# Reshaping a nanobody against a HutD/Ves family protein

The target was a HutD/Ves family protein from Burkholderia contaminans, and the binder was a 124-residue nanobody.

Target sequence: MSPTLIRSTTLVASPWKNGGGITREVASRENAWRVSIADIDRDGPFSRFDGIDRLLMVFDGTGMTLGDAGVLGKFDVARFPGEAPVTAHLADGPVRVFNLMTYRGAARASVDIVRAPGCWAVAADTALLLCAQGSVKVQAGPTFIALTPLDTLRIDKANPVEIAIEGDGVLVCTSLDTEADS

Starting nanobody: QVQLQESGGGLVQAGDSLRLSCAASGRTFSTYFMGWFRQAPGKEREFVAGISLSGGLTHYADFVKGRFTISRDNVKNTVYLQMNSLKPEDTAVYYCAASSNVRSWLGLESYDYWGQGTQVTVSS

Predicted structure:
């Protein structure tokens, strides 16, 4: 396995053209998947993305409504196709969201919320452990690392690995695999 | 789709040792995280110890650390809880639990399968 630490201070903030939010890309794989964090400050429509499946999770703030899908509170997940016309309506003030995009047919992903103390077993081309809340200490094989909010530990070629997660924080743990043509 | 059966409980005196066993039947024991929980009368079920698929990672509740040891035998499809230096406050029904994915050691919702429990009673 190949661990890489992505500190929150290295994430590039990309303001939205309409001024309604900021996106920070955490990691991506060309033509397969993209993981980002967004701060959403105002109601508004989401961009449409042909051929993309989306998973969106609120992990800070009081929540929001996405179209007719009901209210998403903290750590609630919505899954929807990128082609869907989706408008966000904030419940009370800004929200911070985890955004996972996969190209349909090119990648598959799963997401788990791990609350310290916990354990996560993963076998994947890429695993991302994003600290959403609090502080954690992660042990993955010989790797020992502390994470605070918006830090991510990336593990490539997890074949497999059992990961100890200590402390009192919350991680959003994503496994990502590139689909091979059969 | 795993069935769990605890054994080894009983009545002992304070300071004694006791070893609990949990036999698993059904599919692929080695693919499950295993945990021990306990429930005293009038109290909520609480985490005691947990062990990863391979047995390489373990976690213990603060109140039992140093006295109890969790282990597993993936050939015999059994998880164990060795309990030393038992105290009257350890009196409870002890439950074995299994999960294909542990999101929190302490959370009951992380575990999909449960045994029926075995009574441990520690007298003064």
């Amino acid at each position: 396995m190949s661990p890489t630490l992505i500190r929150s201070t290295t994430l590039v903030a990309s303001p939205w053209k309409n001024g309604g939010g900021i996106t920070r890309e955490v990691a991506s794989r060309e033509n397969a998947w993209r993981v980002s964090i967004a701060d959403i400050d105002r109601d508004g429509p989401f961009s449409r993305f042909d051929g993309i499946d989306r998973l969106l999770m609120v992990f800070d703030g009081t929540g929001m409504t996405l179209g007719d899908a009901g209210v998403l509170g903290k750590f609630d997940v919505a899954r929807f196709p990128g082609e869907a016309p989706v408008t966000a309506h904030l419940a009370d003030g800004p929200v911070r969201v985890f955004n996972l995009m996969t190209y349909r047919g090119a990648a598959r992903a799963s997401v788990d919320i791990v609350r310290a103390p916990g354990c996560w077993a993963v076998a994947a081309d890429t695993a991302l452990l994003l600290c959403a809340q609090g502080s954690v200490k992660v042990q993955a094989g010989p790797t020992f690392i502390a994470l605070t909010p918006l830090d991510t530990l990336r593990i490539d070629k997890a074949n497999p690995v059992e990961i100890a997660i200590e402390g009192d924080g919350v991680l959003v743990c994503t496994s990502l695999d590139t689909e091979a043509d059969s | 789709q795993v069935q769990l059966q605890e054994s080894g409980g009983g009545l002992v005196q304070a300071g004694d040792s006791l070893r609990l066993s949990c036999a698993a039947s059904g599919r692929t024991f080695s693919t499950y995280f295993m945990g021990w929980f306990r429930q005293a009368p009038g109290k909520e079920r609480e985490f005691v110890a947990g062990i990863s698929l391979s047995g390489g990672l373990t976690h213990y509740a603060d109140f039992v650390k140093g006295r109890f040891t969790i282990s597993r035998d993936n050939v015999k499809n059994t998880v164990y809880l060795q309990m030393n230096s038992l105290k009257p406050e350890d009196t409870a029904v002890y439950y074995c639990a299994a999960s294909s994915n542990v999101r929190s050691w302490l959370g009951l919702e992380s575990y999909d399968y449960w045994g029926q429990g075995t009574q441990v009673t520690v007298s003064s």

The site lay mostly on strands, in a stretch from target S110 to A121 that included the loop residue P117, with Q139 and residues between E162 and E166 completing it. Numbering runs sequentially along each chain and follows no antibody scheme. Every structure here is a model, and every binding verdict is a prediction drawn from it, not a measurement.

At the start, the nanobody's F33 in CDR1 rested against target C119 and A121. In CDR2, S52, L53 and S54 hydrogen-bonded to target E162, with L57 lying alongside and H59 against target P117. CDR3 reached target D112 through N101 and the segment from R115 to C119 through R103, W105 and L106.

Each variant was built on the current lead, the best design up to that point, and its mutations were kept only if it ranked higher.

## Variant 1: positions 57 and 101

With the starting design as the baseline, L to P at position 57 and N to G at position 101 lowered predicted affinity.

In CDR2, L57 had lain across target E162, I163 and A164. The shorter proline kept E162 and met C119 but left the other two. In CDR3, glycine had no side chain to continue N101's hydrogen bond to target D112. Either loss could have mattered.

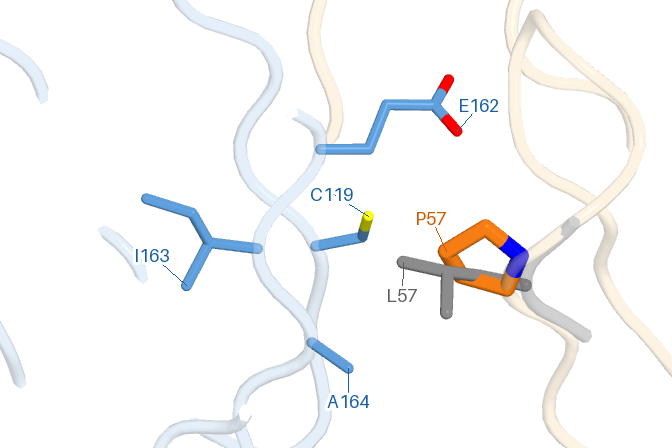
L to P at binder position 57 beside target C119, E162, I163 and A164, with the old side chain gray, the new one orange and target residues blue. Here and below, any dashes link polar atoms that lie close in one sampled model; the text follows the consensus of the predictions, so the two can differ.

## Variant 2: positions 57 and 106

Carrying L to P at position 57 and L to T at position 106, the modelled complex appeared less stable than the current lead.

This time the proline touched only target C119. In CDR3, L106 had leaned on target P117, whereas the smaller, more polar threonine made no lasting contact. Both mutations gave up nonpolar contact, a plausible reason for the decline.

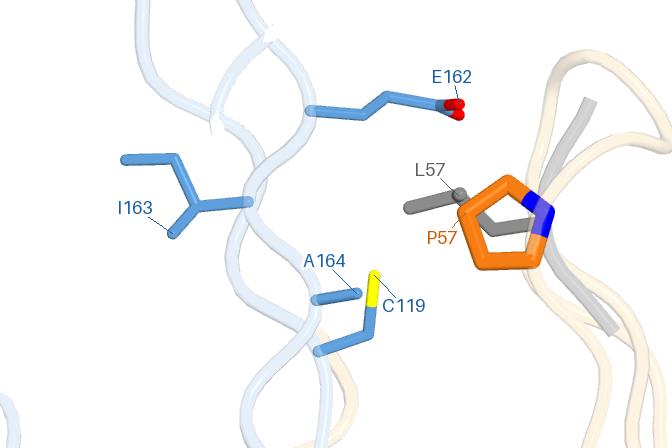
L to P at binder position 57, with target C119, E162, I163 and A164.

## Variant 3: position 53

For L to P at position 53, the predicted binding verdict was favorable, and this variant became the current lead.

The contacts did not explain the gain. The backbone of L53 had hydrogen-bonded to target E162, while proline, which lacks an amide hydrogen, only grazed it. Its ring may have held CDR2 in a useful shape. Elsewhere in this model, binder F33 also reached target W120, and N101 bonded to the backbone of target A121.

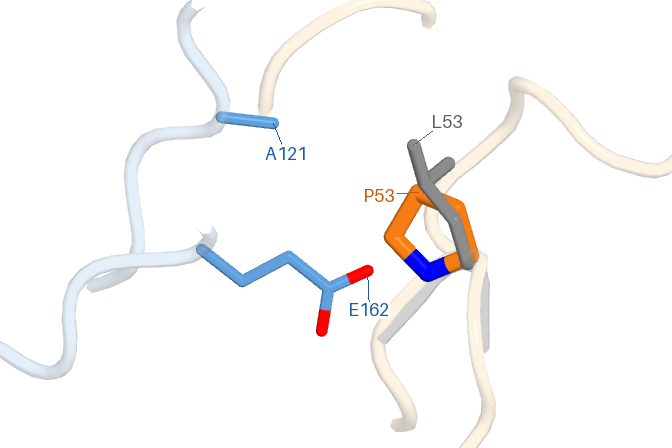
L to P at binder position 53, with target A121 and E162.

## Variant 4: positions 33 and 53

The expectation for F to I at position 33 and P to M at position 53 was much weaker binding.

The ring of F33 had covered target C119, W120 and A121, but isoleucine scarcely reached C119. Methionine restored the backbone hydrogen bond to target E162 and lay against that residue. The lost aromatic surface may have outweighed this, although removing the proline could also have hurt.

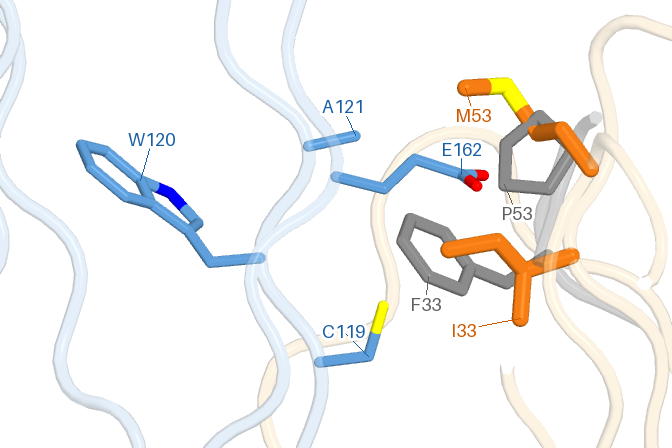
F to I at binder position 33 and P to M at 53, with target C119, W120, A121 and E162.

## Variant 5: positions 52 and 53

Against the current lead, S to W at position 52 and P to L at position 53 sharply lowered predicted affinity.

The nanobody could no longer be placed reliably on the target. Because leucine restored the original residue, this variant differed from the starting design only by W52. Serine's small hydroxyl had bonded to target E162, and the space probably could not hold a tryptophan.

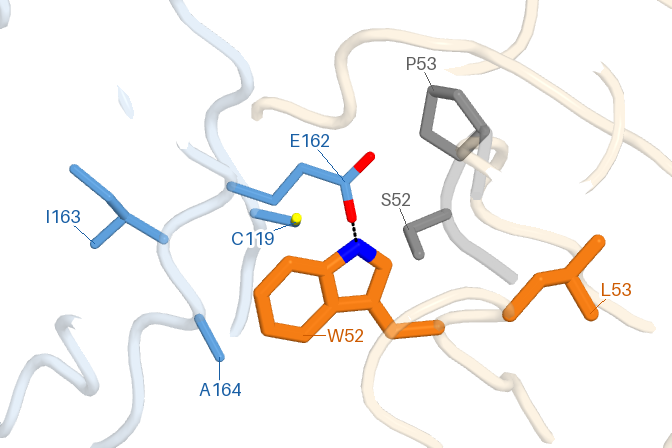
S to W at binder position 52 and P to L at 53, with target C119, E162, I163 and A164.

## Variant 6: positions 54 and 104

With S to Q at position 54 and S to D at position 104, the modelled complex appeared far less stable than the current lead.

No trustworthy binding arrangement emerged. S54 had held target E162 through both backbone and side chain, a geometry the longer glutamine might not reproduce. In CDR3, S104 had only brushed target R115, P117 and G118, and aspartate brought a charge to that spot. The two effects could not be separated.

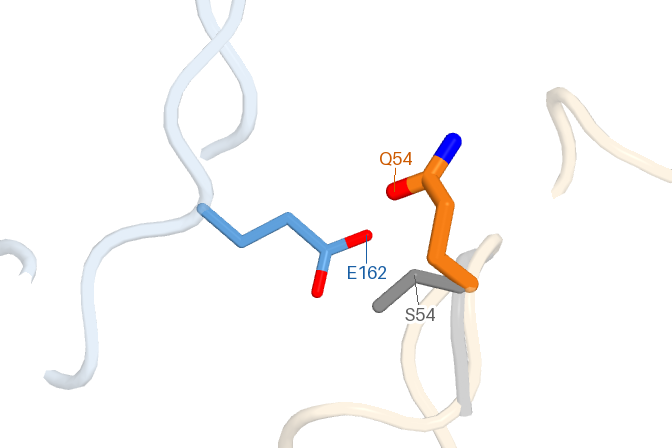
S to Q at binder position 54 near target E162, with the variant laid onto the earlier design's pose.

## Variant 7: positions 101 and 103

Looking at N to R at position 101 and R to I at position 103, the predicted verdict was strongly favorable. Both mutations passed into the current lead.

N101 had bonded to the backbone of target A121, and arginine now did so through its own backbone. Position 103 switched its backbone partner from target R115 to C119, and isoleucine also nestled against C119. Between them, the unchanged V102 gained contact with target D112, V114 and W120.

CDR3 seemed to have settled along the target strand, backbone to backbone. Isoleucine's branched side chain favors such extended shapes, but neither mutation could claim the gain alone.

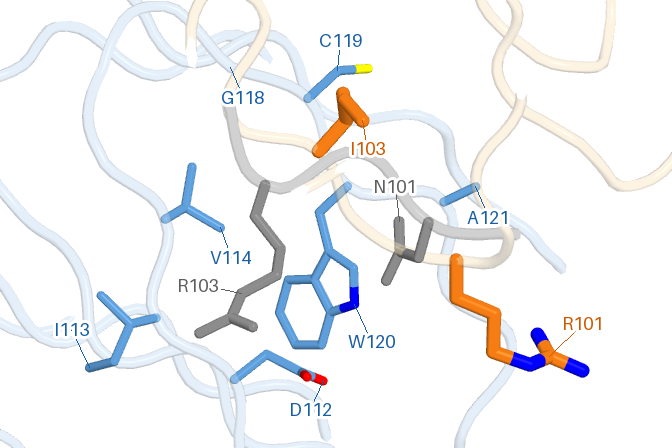
N to R at binder position 101 and R to I at 103, with target D112, V114, C119, W120 and A121.

## Variant 8: positions 53 and 104

The forecast for P to R at position 53 and S to E at position 104 was greatly weakened binding.

By now P53 rested on target A121, while S104 lay against target R115 and bonded to its backbone. The new residues kept these contacts. R53 even added a backbone bond to target E162, and E104 reached V114. Yet the nanobody shifted on the target, perhaps to accommodate the longer side chains. The individual contacts did not account for the drop.

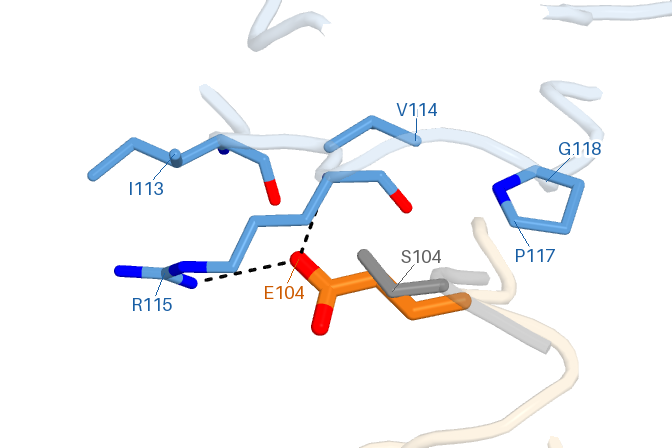
S to E at binder position 104, with target V114, R115, P117 and G118.

## Variant 9: positions 33 and 105

Relative to the current lead, F to Y at position 33 and W to Y at position 105 cut predicted affinity steeply.

Y33 kept target C119 but lost W120 and A121. Y105 preserved the backbone bond to target P117 and contact with P117 and G118, but missed C119, which tryptophan's larger ring had reached. Binder H59 also left P117, and R101 lost its backbone bond to A121. Simply staying aromatic was apparently not enough for this pair.

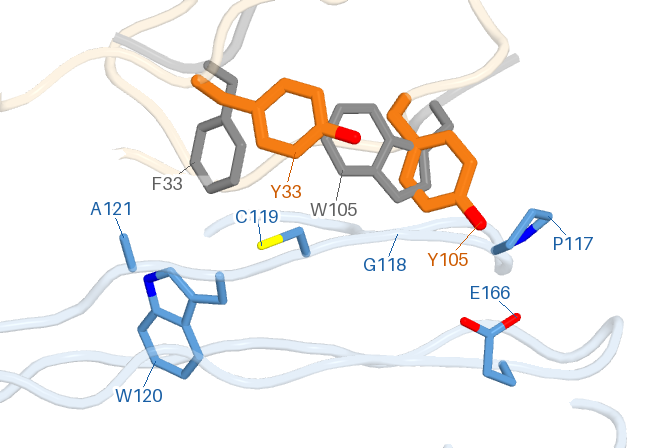
F to Y at binder position 33 and W to Y at 105, with target P117, G118, C119, W120 and A121.

## Variant 10: positions 52 and 106

Carrying S to H at position 52 and L to T at position 106, the complex was predicted to be far less stable than the current lead.

The model gave no dependable placement, so new contacts could not be read. S52 had bonded to target E162, and L106 had touched P117. Since T106 had allowed a placement in variant 2, suspicion fell more on histidine's bulk at 52.

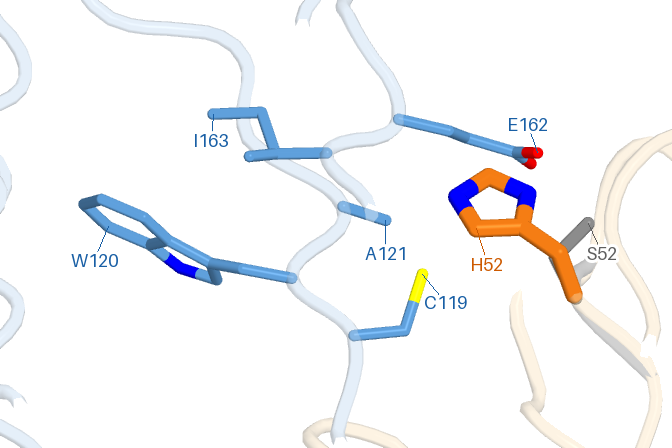
S to H at binder position 52 near target C119, A121 and E162, with the variant laid onto the earlier design's pose.

## Variant 11: positions 52 and 106

For S to T at position 52 and L to I at position 106, the predicted verdict was unfavorable.

Threonine kept the hydrogen bond to target E162 and added close contact with C119 and E162, while isoleucine still touched P117. No contact loss explained the result. Branching close to the backbone may have fitted less comfortably at either position.

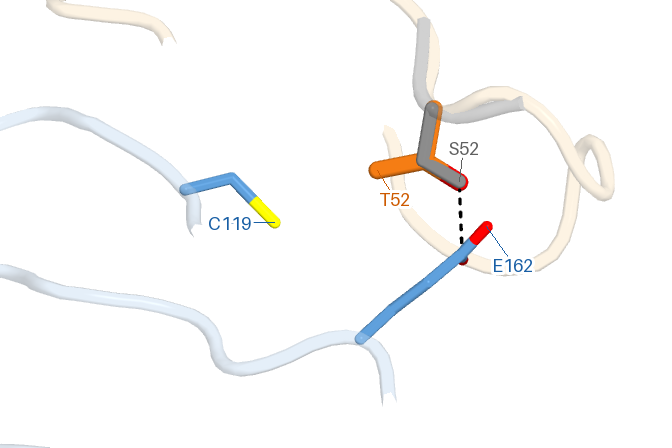
S to T at binder position 52, with target C119 and E162.

## Variant 12: positions 52 and 104

The expectation was that S to N at position 52 and S to K at position 104 would weaken binding severely.

The nanobody found no convincing position. The serines had bonded to target E162 and the backbone of R115, respectively. Asparagine can form hydrogen bonds but needs more room, and lysine brought a long, positive side chain near R115. Either could have been disruptive.

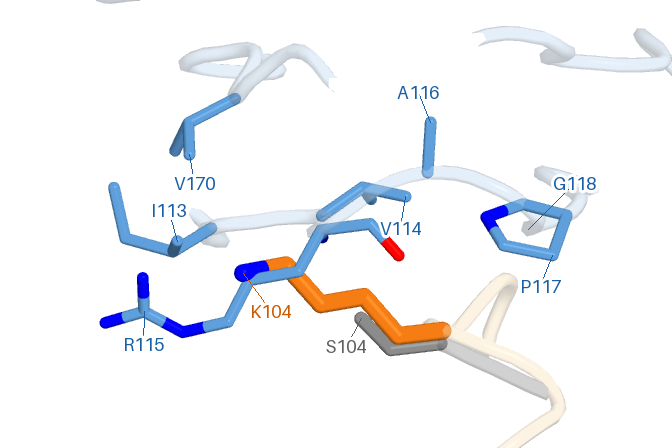
S to K at binder position 104 near target V114, R115 and P117, with the variant laid onto the earlier design's pose.

## Variant 13: position 54

With the current lead as the baseline, S to P at position 54 greatly lowered predicted affinity.

Serine offered target E162 a backbone amide and a hydroxyl, both good partners for a carboxylate. Proline could donate neither and made only glancing contact. The residue that had helped at 53 thus appeared to remove an important anchor just one position along.

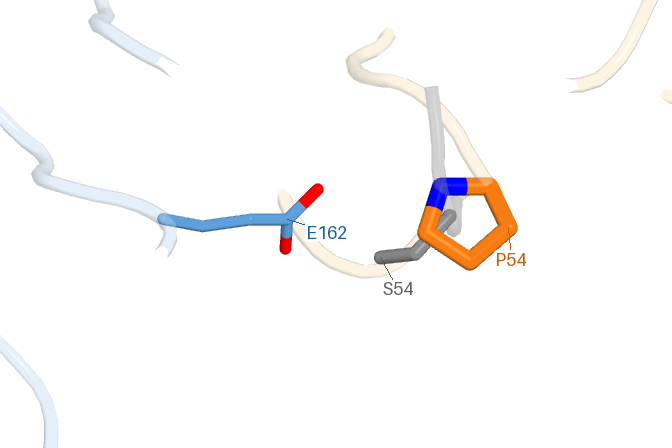
S to P at binder position 54, with target E162.

## Variant 14: position 101

Carrying R to F at position 101, the modelled complex appeared much less stable than the current lead.

Its binding arrangement became uncertain. R101 had bonded to target A121 through the backbone, which phenylalanine could in principle also do, so that contact did not explain the result. A rigid, nonpolar ring may have suited the neighborhood of the acidic target D112 poorly.

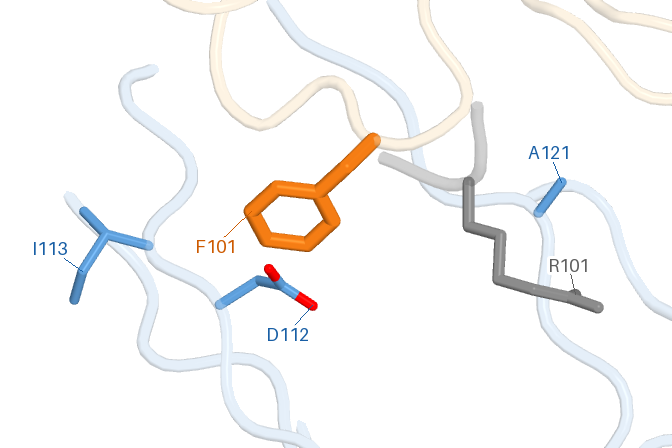
R to F at binder position 101 near target D112, I113 and A121, with the variant laid onto the earlier design's pose.

## Variant 15: positions 57 and 102

Looking at L to F at position 57 and V to A at position 102, the predicted verdict was favorable, and both mutations were kept.

Phenylalanine retained leucine's contacts with target E162 and A164 and extended to Q139. Alanine stayed against target D112 but gave up V114 and W120. In this model, binder R101 also formed a salt bridge with D112. The wider ring or the charge pairing may have helped, but neither mutation was tested alone.

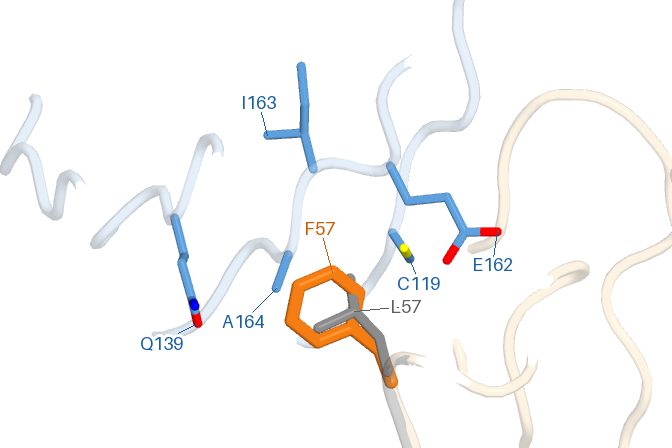
L to F at binder position 57, with target Q139, E162 and A164.

## The final design

Variant 15 was the best overall, with a confidently modelled interface and far better predicted binding than the start. It carried L to P at 53, L to F at 57, N to R at 101, V to A at 102 and R to I at 103.

Final nanobody: QVQLQESGGGLVQAGDSLRLSCAASGRTFSTYFMGWFRQAPGKEREFVAGISPSGGFTHYADFVKGRFTISRDNVKNTVYLQMNSLKPEDTAVYYCAASSRAISWLGLESYDYWGQGTQVTVSS

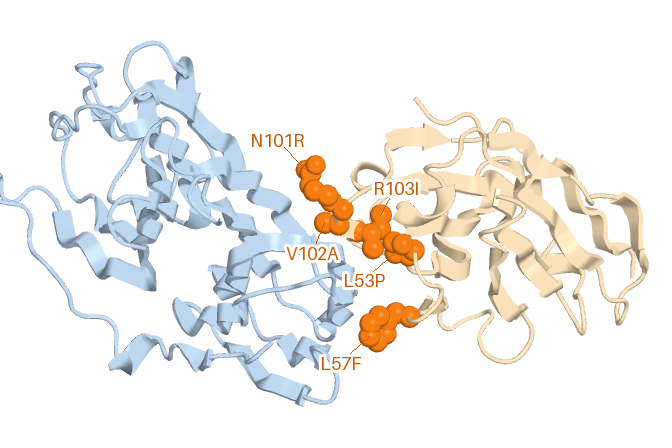
The whole final complex, with the target pale blue, the binder pale orange and side chains that differ from the start as orange spheres.

## What this target wants

The predictions favored a CDR3 that hydrogen-bonded to the target's backbone, with binder R101 at A121, I103 at C119, S104 at R115 and W105 at P117. Arginine at 101 also complemented target D112, and a small alanine sufficed at 102. Around target P117 to A121, the preferred cover was largely nonpolar, supplied by binder F33, I103, W105 and L106, with H59 alongside.

At target E162, the models favored small hydrogen-bond donors, namely serines at binder positions 52 and 54. Proline suited the position between them, and phenylalanine at 57 reached toward target Q139.

The clearest things to avoid were tryptophan at 52, proline at 54 and phenylalanine at 101. More tentatively, because the mutations came in pairs, the predictions disfavored other enlargements at 52, charged residues at 104, proline at 57, and the replacements tried for F33, W105 and L106.